User: What surface of the DUF4258 domain-containing protein does this 93-residue minibinder cover?

Target: MKIEFTDHAEDKFLILEEHNFLIDKETVIKTINEPDKTVAGRKGRLIAQKAIDEKHLLRVVYEIKNYRIIIVTFYPTRRSRHEDKI

Starting binder: NLAEVERIKRNFLKHMSEEVGPGRFRFIAEVISIAMERVRRTGSRRAVRMLAGLMIVFEDPDSPEARSLFREAAREGASPEQFVDLADRRANQ

Computed backbone of the complex, before any changes:
Amino acid sequence: MKIEFTDHAEDKFLILEEHNFLIDKETVIKTINEPDKTVAGRKGRLIAQKAIDEKHLLRVVYEIKNYRIIIVTFYPTRRSRHEDKI
Amino acid sequence: NLAEVERIKRNFLKHMSEEVGPGRFRFIAEVISIAMERVRRTGSRRAVRMLAGLMIVFEDPDSPEARSLFREAAREGASPEQFVDLADRRANQ
């Protein structure tokens, strides 16, 4: 299935480099293909989640349209369960 | 560069206009406009890092980091400019 990125999602690669996370297209695509977990988002979208280090995971927001995967946005977030044990 | 800054702002605001209601969108647009002007004026990596943090906060508002920032801003009665100042300090931690 073909994977496409929105204009905003394409911009995120440049922006996130400066936010201490180097995330390339290969990493985003791997998150879609081999997620740790996928949850439902708004408006029929899906959110694939995959760990990127001990403290963070990548969330990839996508939709399936006309047999294509469209990446809407992505961002790192903290893994919440480990924060509760301190 | 400056042309990329304007494109990035346009694309992000288009994305957010489809994600949130008009009241929240107006606040986001004002905050992002202030942040982008700082990026444009300074060209600094710090300003871009602050902008990245703001985008994450607005795209994932229920995250602990976003909730913390919104809570601090509410406590201080932060204007959009003051909101950007808070985000800048957090991005530099």

Advisor: It covers a helical face of the target, running from D7 to H19, and neighbouring strand residues, including R42, R45, T73, Y75, P76 and T77. The target helix offers a polar group of D7, H8, D11 and K12, followed by the greasy L14, I15 and L16. The binder meets this surface mainly with its first and third helices. All structures and outcomes here are computed, and none has been confirmed by experiment.

User: What does E59→H do to the binder?

Advisor: It is predicted to diminish binding sharply. Binder E59, in helix 3, forms a salt bridge with target K12, hydrogen bonds to H8 and T73, and rests against T73 and Y75. Histidine still bonds to target H8 and touches K12, but loses the salt bridge and the strand contacts. A mostly neutral ring is probably a poor substitute for the carboxylate.

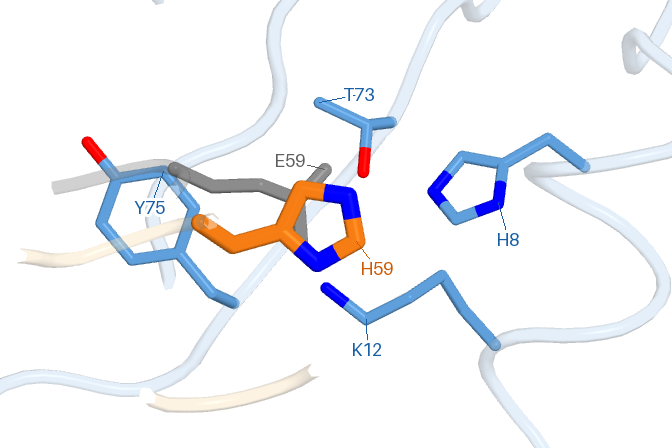
E59→H beside target H8, K12, T73 and Y75, with the old side chain gray, the new one orange and target residues blue. Here and below, any dashes link polar atoms that lie close in one sampled model; the text follows the consensus of the predictions, so the two can differ.

User: How about I56→N, in the same helix?

Advisor: Predicted binding is essentially unchanged. Isoleucine lies against target L16, H19 and P76, whereas asparagine only grazes K12, H19, Y75 and P76. That hydrophobic contact appears dispensable, but with no gain the starting sequence remains the working design.

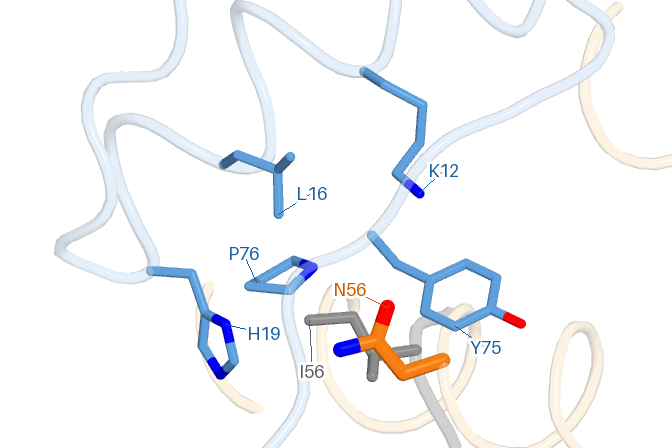
I56→N with target K12, L16, H19, Y75 and P76.

User: And E19→R, in helix 1?

Advisor: This swap is predicted to be tolerated, though it is not kept. Binder E19 has a salt bridge with target R45 and a backbone hydrogen bond with R42. Arginine gives up both and merely brushes target R42, which suggests that this charge pair contributes little overall.

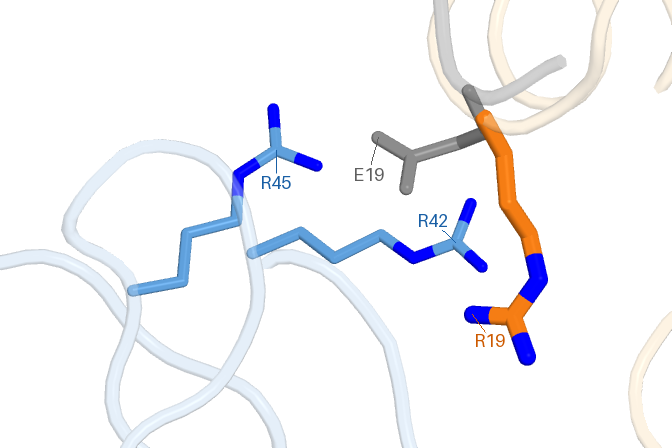
E19→R with target R42 and R45.

User: What happens with E59→W?

Advisor: Predicted binding is greatly reduced. The variant cannot be placed reliably on the target, so its contacts are unknown. Tryptophan cannot replace the salt bridge to target K12, and its bulk may be hard to fit among H8, T73 and Y75.

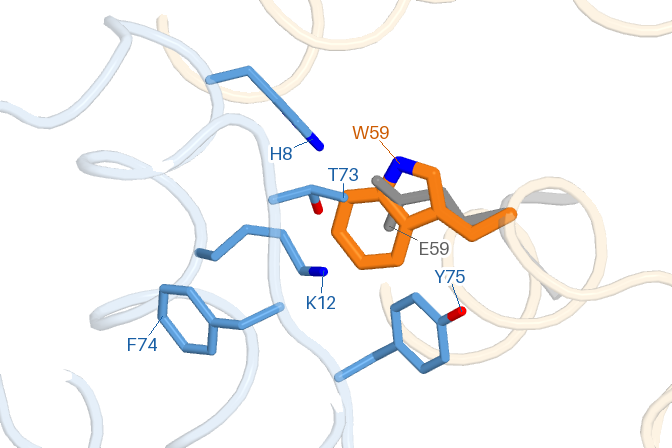
E59→W laid onto the earlier design's pose, with target H8, K12, T73, F74 and Y75.

User: What about E4→R, near the start of helix 1?

Advisor: It is predicted to improve binding, and this variant becomes the working design. Glutamate hardly reaches target L14, while arginine settles against it. Meanwhile, binder R7 loses its salt bridge with target D11. Arginine's long hydrocarbon stem may cover the leucine well enough to outweigh that loss.

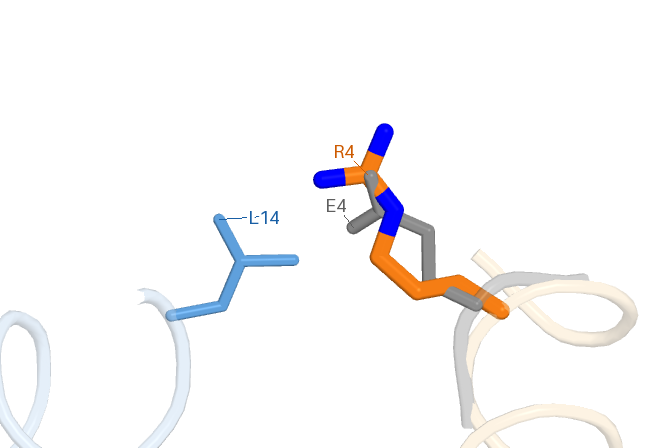
E4→R with target L14.

User: With binder R4 in place, how does E59→H fare?

Advisor: It is expected to hurt badly here too. This time no dependable bound arrangement emerges. Binder R4 evidently does not make up for removing the glutamate that links target H8, K12 and T73.

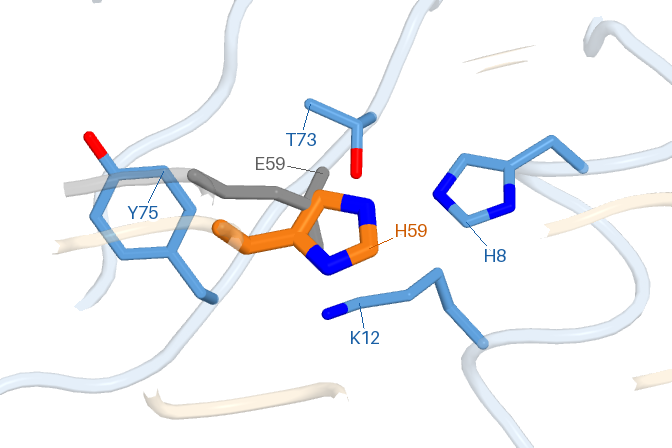
E59→H with target H8, K12, T73 and Y75.

User: What does N11→L do?

Advisor: It is predicted to impair binding severely. Binder N11, in helix 1, sits against target D7 and H8 and hydrogen bonds to D11. Leucine is similar in size but cannot make that bond, and only skims D7 and D11. This acidic patch seems to need a polar partner, even though binder R7 regains its salt bridge.

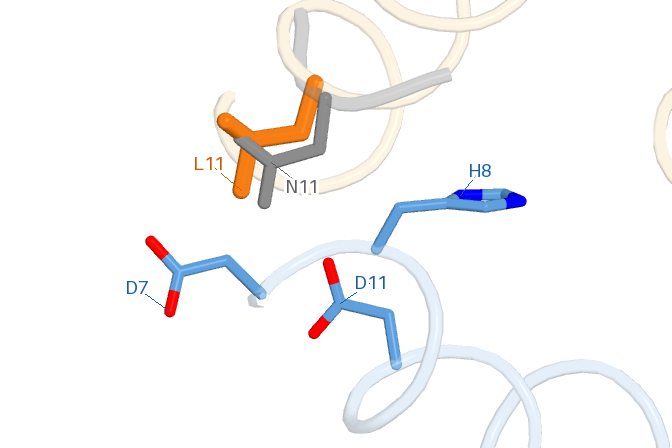
N11→L with target D7, H8 and D11.

User: And E18→D in the binder's first helix?

Advisor: Predicted binding stays about level, so the working design keeps glutamate. Both residues make a backbone hydrogen bond with target K43. Shortening the side chain preserves that bond and the charge, which plausibly explains the indifference.

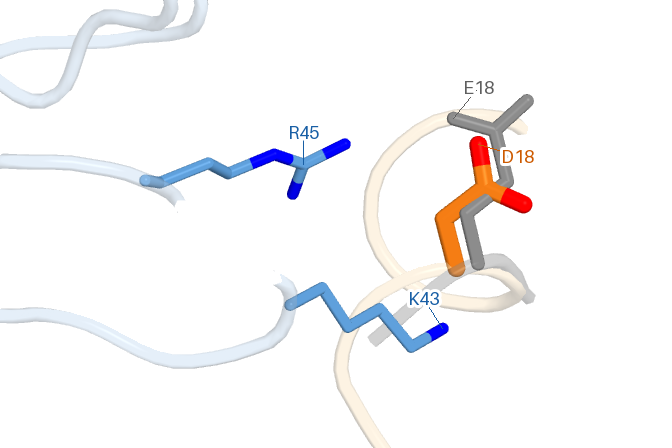
E18→D with target K43 and R45.

User: Next door, what about E19→P?

Advisor: This one is predicted to be highly damaging, and it yields no trustworthy model of the complex. Arginine loses the same bonds to target R42 and R45 without penalty, so the likelier cause is the backbone. Proline lacks an amide hydrogen and may distort this part of binder helix 1.

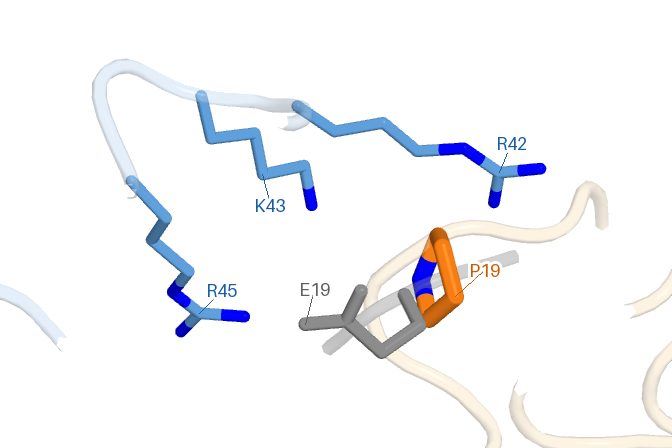
E19→P laid onto the earlier design's pose, with target R42, K43 and R45.

User: How does E59→R turn out?

Advisor: It is predicted to diminish binding steeply, with the binder's position left uncertain. The swap would put a positive charge where glutamate pairs with target K12. Histidine, tryptophan and arginine all remove the negative charge and add bulk, so either change could contribute.

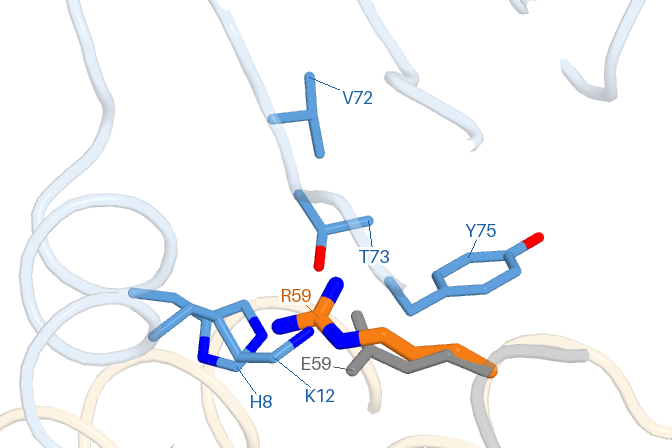
E59→R laid onto the earlier design's pose, with target H8, K12, V72, T73 and Y75.

User: What is the effect of F12→G?

Advisor: Predicted binding is much reduced. Binder F12, in helix 1, leans its ring on target H8, and glycine leaves almost nothing to touch it. Glycine's flexibility may also weaken the helix, so lost packing need not be the whole explanation.

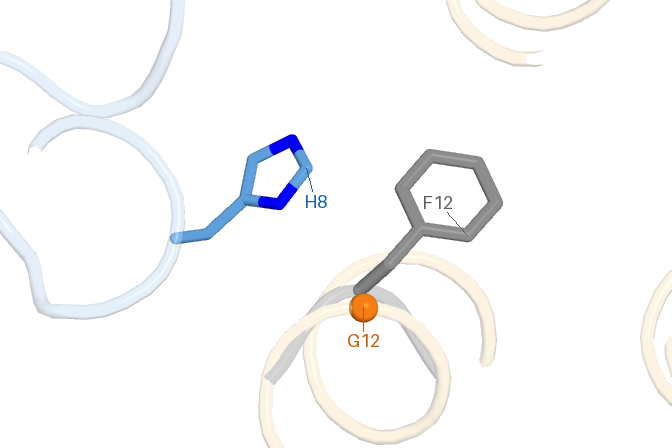
F12→G with target H8.

User: And A52→K, in helix 3?

Advisor: The swap is expected to hurt considerably. Alanine nestles against target I15 and H19. Lysine keeps both contacts and adds a hydrogen bond to the I15 backbone, while binder V48 loses touch with target E18. The cost of bringing a charge against a largely hydrophobic spot may exceed the value of the extra bond.

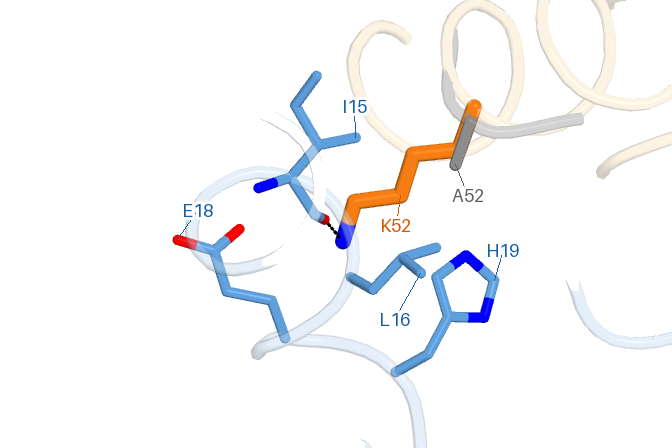
A52→K with target I15, L16, E18 and H19.

User: What about D60→I, in the loop after that helix?

Advisor: It is predicted to impair binding heavily. Aspartate rests on target Y75 and hydrogen bonds to T77, while the isoleucine variant has no reliable placement to compare. A branched, nonpolar side chain cannot supply that bond and might also reshape the binder loop.

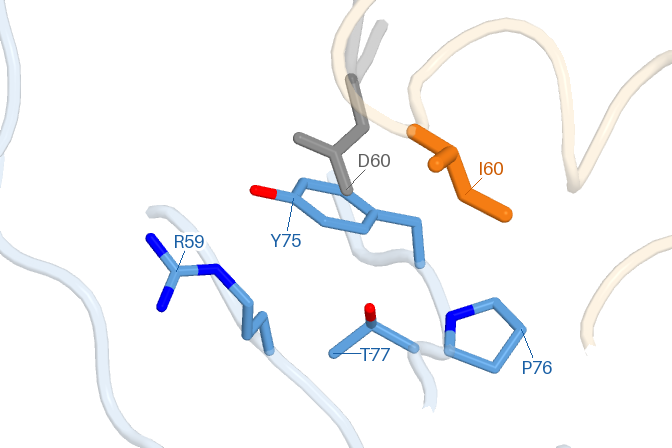
D60→I laid onto the earlier design's pose, with target R59, Y75, P76 and T77.

User: How does I8→Y compare with the working design?

Advisor: It is predicted to be tolerated, with no clear gain, and is not carried forward. In the working design this helix 1 isoleucine contacts target D11, and tyrosine extends that to L14 and I15. Other contacts shift both ways, with losses at target Y75 and P76, so the changes may cancel out.

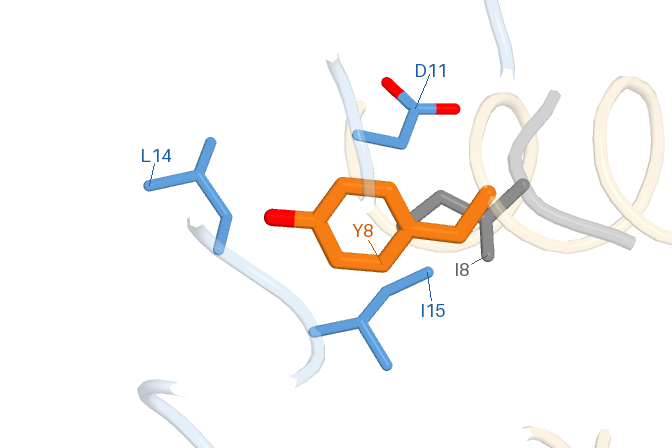
I8→Y with target D11, L14 and I15.

User: What does F12→V do?

Advisor: Predicted binding is reduced, though less drastically than with glycine. Valine still touches target H8, but offers less surface than phenylalanine and is less suited to a helix. Together, the two variants suggest that H8 favors a broad side chain here, perhaps specifically an aromatic one.

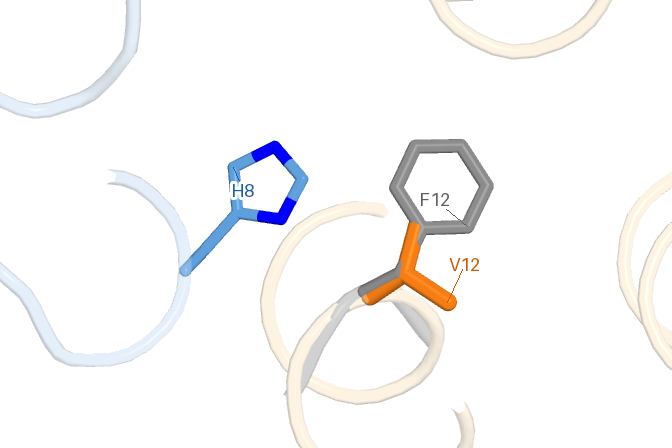
F12→V with target H8.

User: And A52→F?

Advisor: It is predicted to boost binding, and joins R4 in the working design. Alanine touches target I15 and H19, whereas phenylalanine lies across I15 and E18. Its neighbours adjust too: binder R49 gains a hydrogen bond to the backbone of target E18, binder G53 gains a backbone hydrogen bond with target H19, and binder I56 reaches target I15.

Some packing is lost, between binder V48, I56 and E59 and target E18, P76 and Y75 respectively. The contrast with lysine suggests that there is room for a large side chain here, provided it is nonpolar.

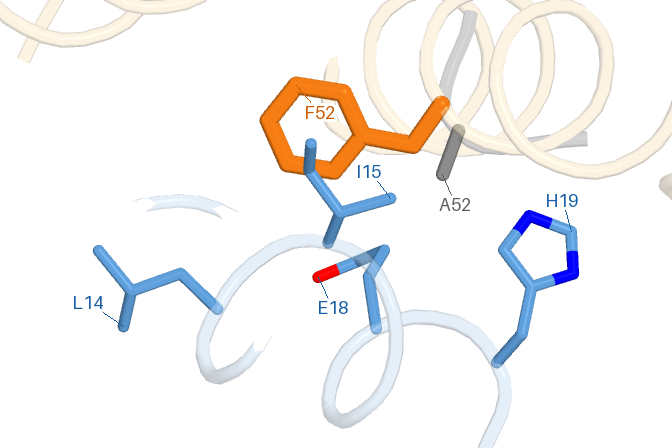
A52→F with the old binder laid onto the new pose, showing target L14, I15, E18 and H19.

User: What happens with R7→H?

Advisor: That swap is predicted to be damaging, so arginine stays. Both residues make only glancing contact from helix 1 with target D11, which does not explain the decline. Farther away, hydrogen bonds disappear between binder E19 and target R42 and between binder R49 and target E18, so the effect may be indirect.

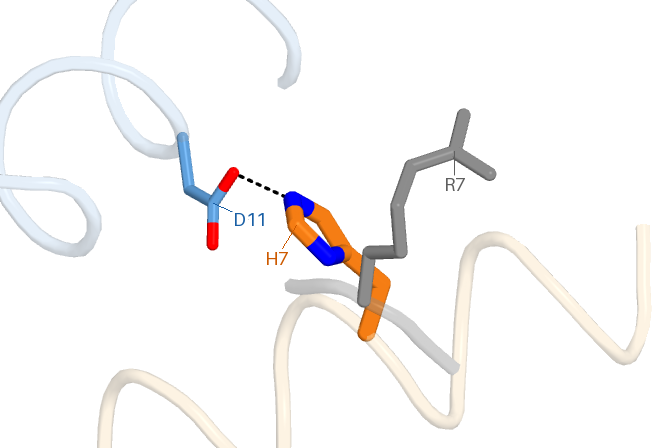
R7→H with target D11.

User: How about E19→Q?

Advisor: Predicted binding is practically unchanged, and the swap is not adopted. Glutamine keeps the backbone hydrogen bond with target R42 and replaces the salt bridge to target R45 with a hydrogen bond. As with arginine, the negative charge appears optional.

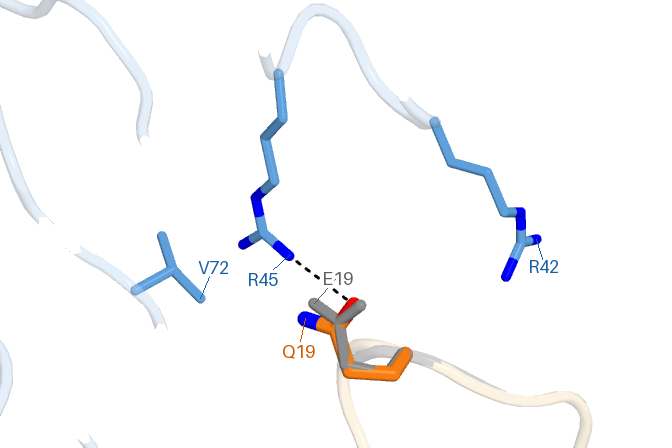
E19→Q with target R42, R45 and V72.

User: Which design comes out best overall?

Advisor: The one carrying E4→R + A52→F. Its predicted binding is greatly improved over the start, and its interface is modelled with confidence.

Final binder: NLARVERIKRNFLKHMSEEVGPGRFRFIAEVISIAMERVRRTGSRRAVRMLFGLMIVFEDPDSPEARSLFREAAREGASPEQFVDLADRRANQ

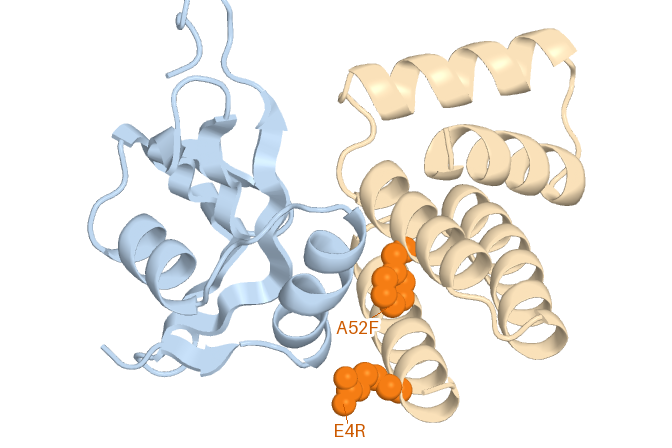
The whole final complex, with the target pale blue, the binder pale orange and the side chains from E4→R + A52→F as orange spheres.

User: So what does this target want from a binder?

Advisor: The predictions favor well-matched polar groups around target H8, D11 and K12. That means glutamate at binder position 59 to link target H8, K12 and T73, asparagine at binder 11 to bond with target D11, and aspartate at binder 60 beside target Y75. They also favor broad packing surfaces: phenylalanine at binder 12 against target H8, phenylalanine at binder 52 over target I15 and E18, and arginine at binder 4, near target L14.

There is more freedom at binder positions 8, 18, 19 and 56, each of which accepts at least one swap with little predicted effect. In the binder, the predictions argue against replacing E59 with a bulkier neutral or positive residue, making 11 or 60 hydrophobic, shrinking F12, or putting lysine at 52, histidine at 7 or proline at 19.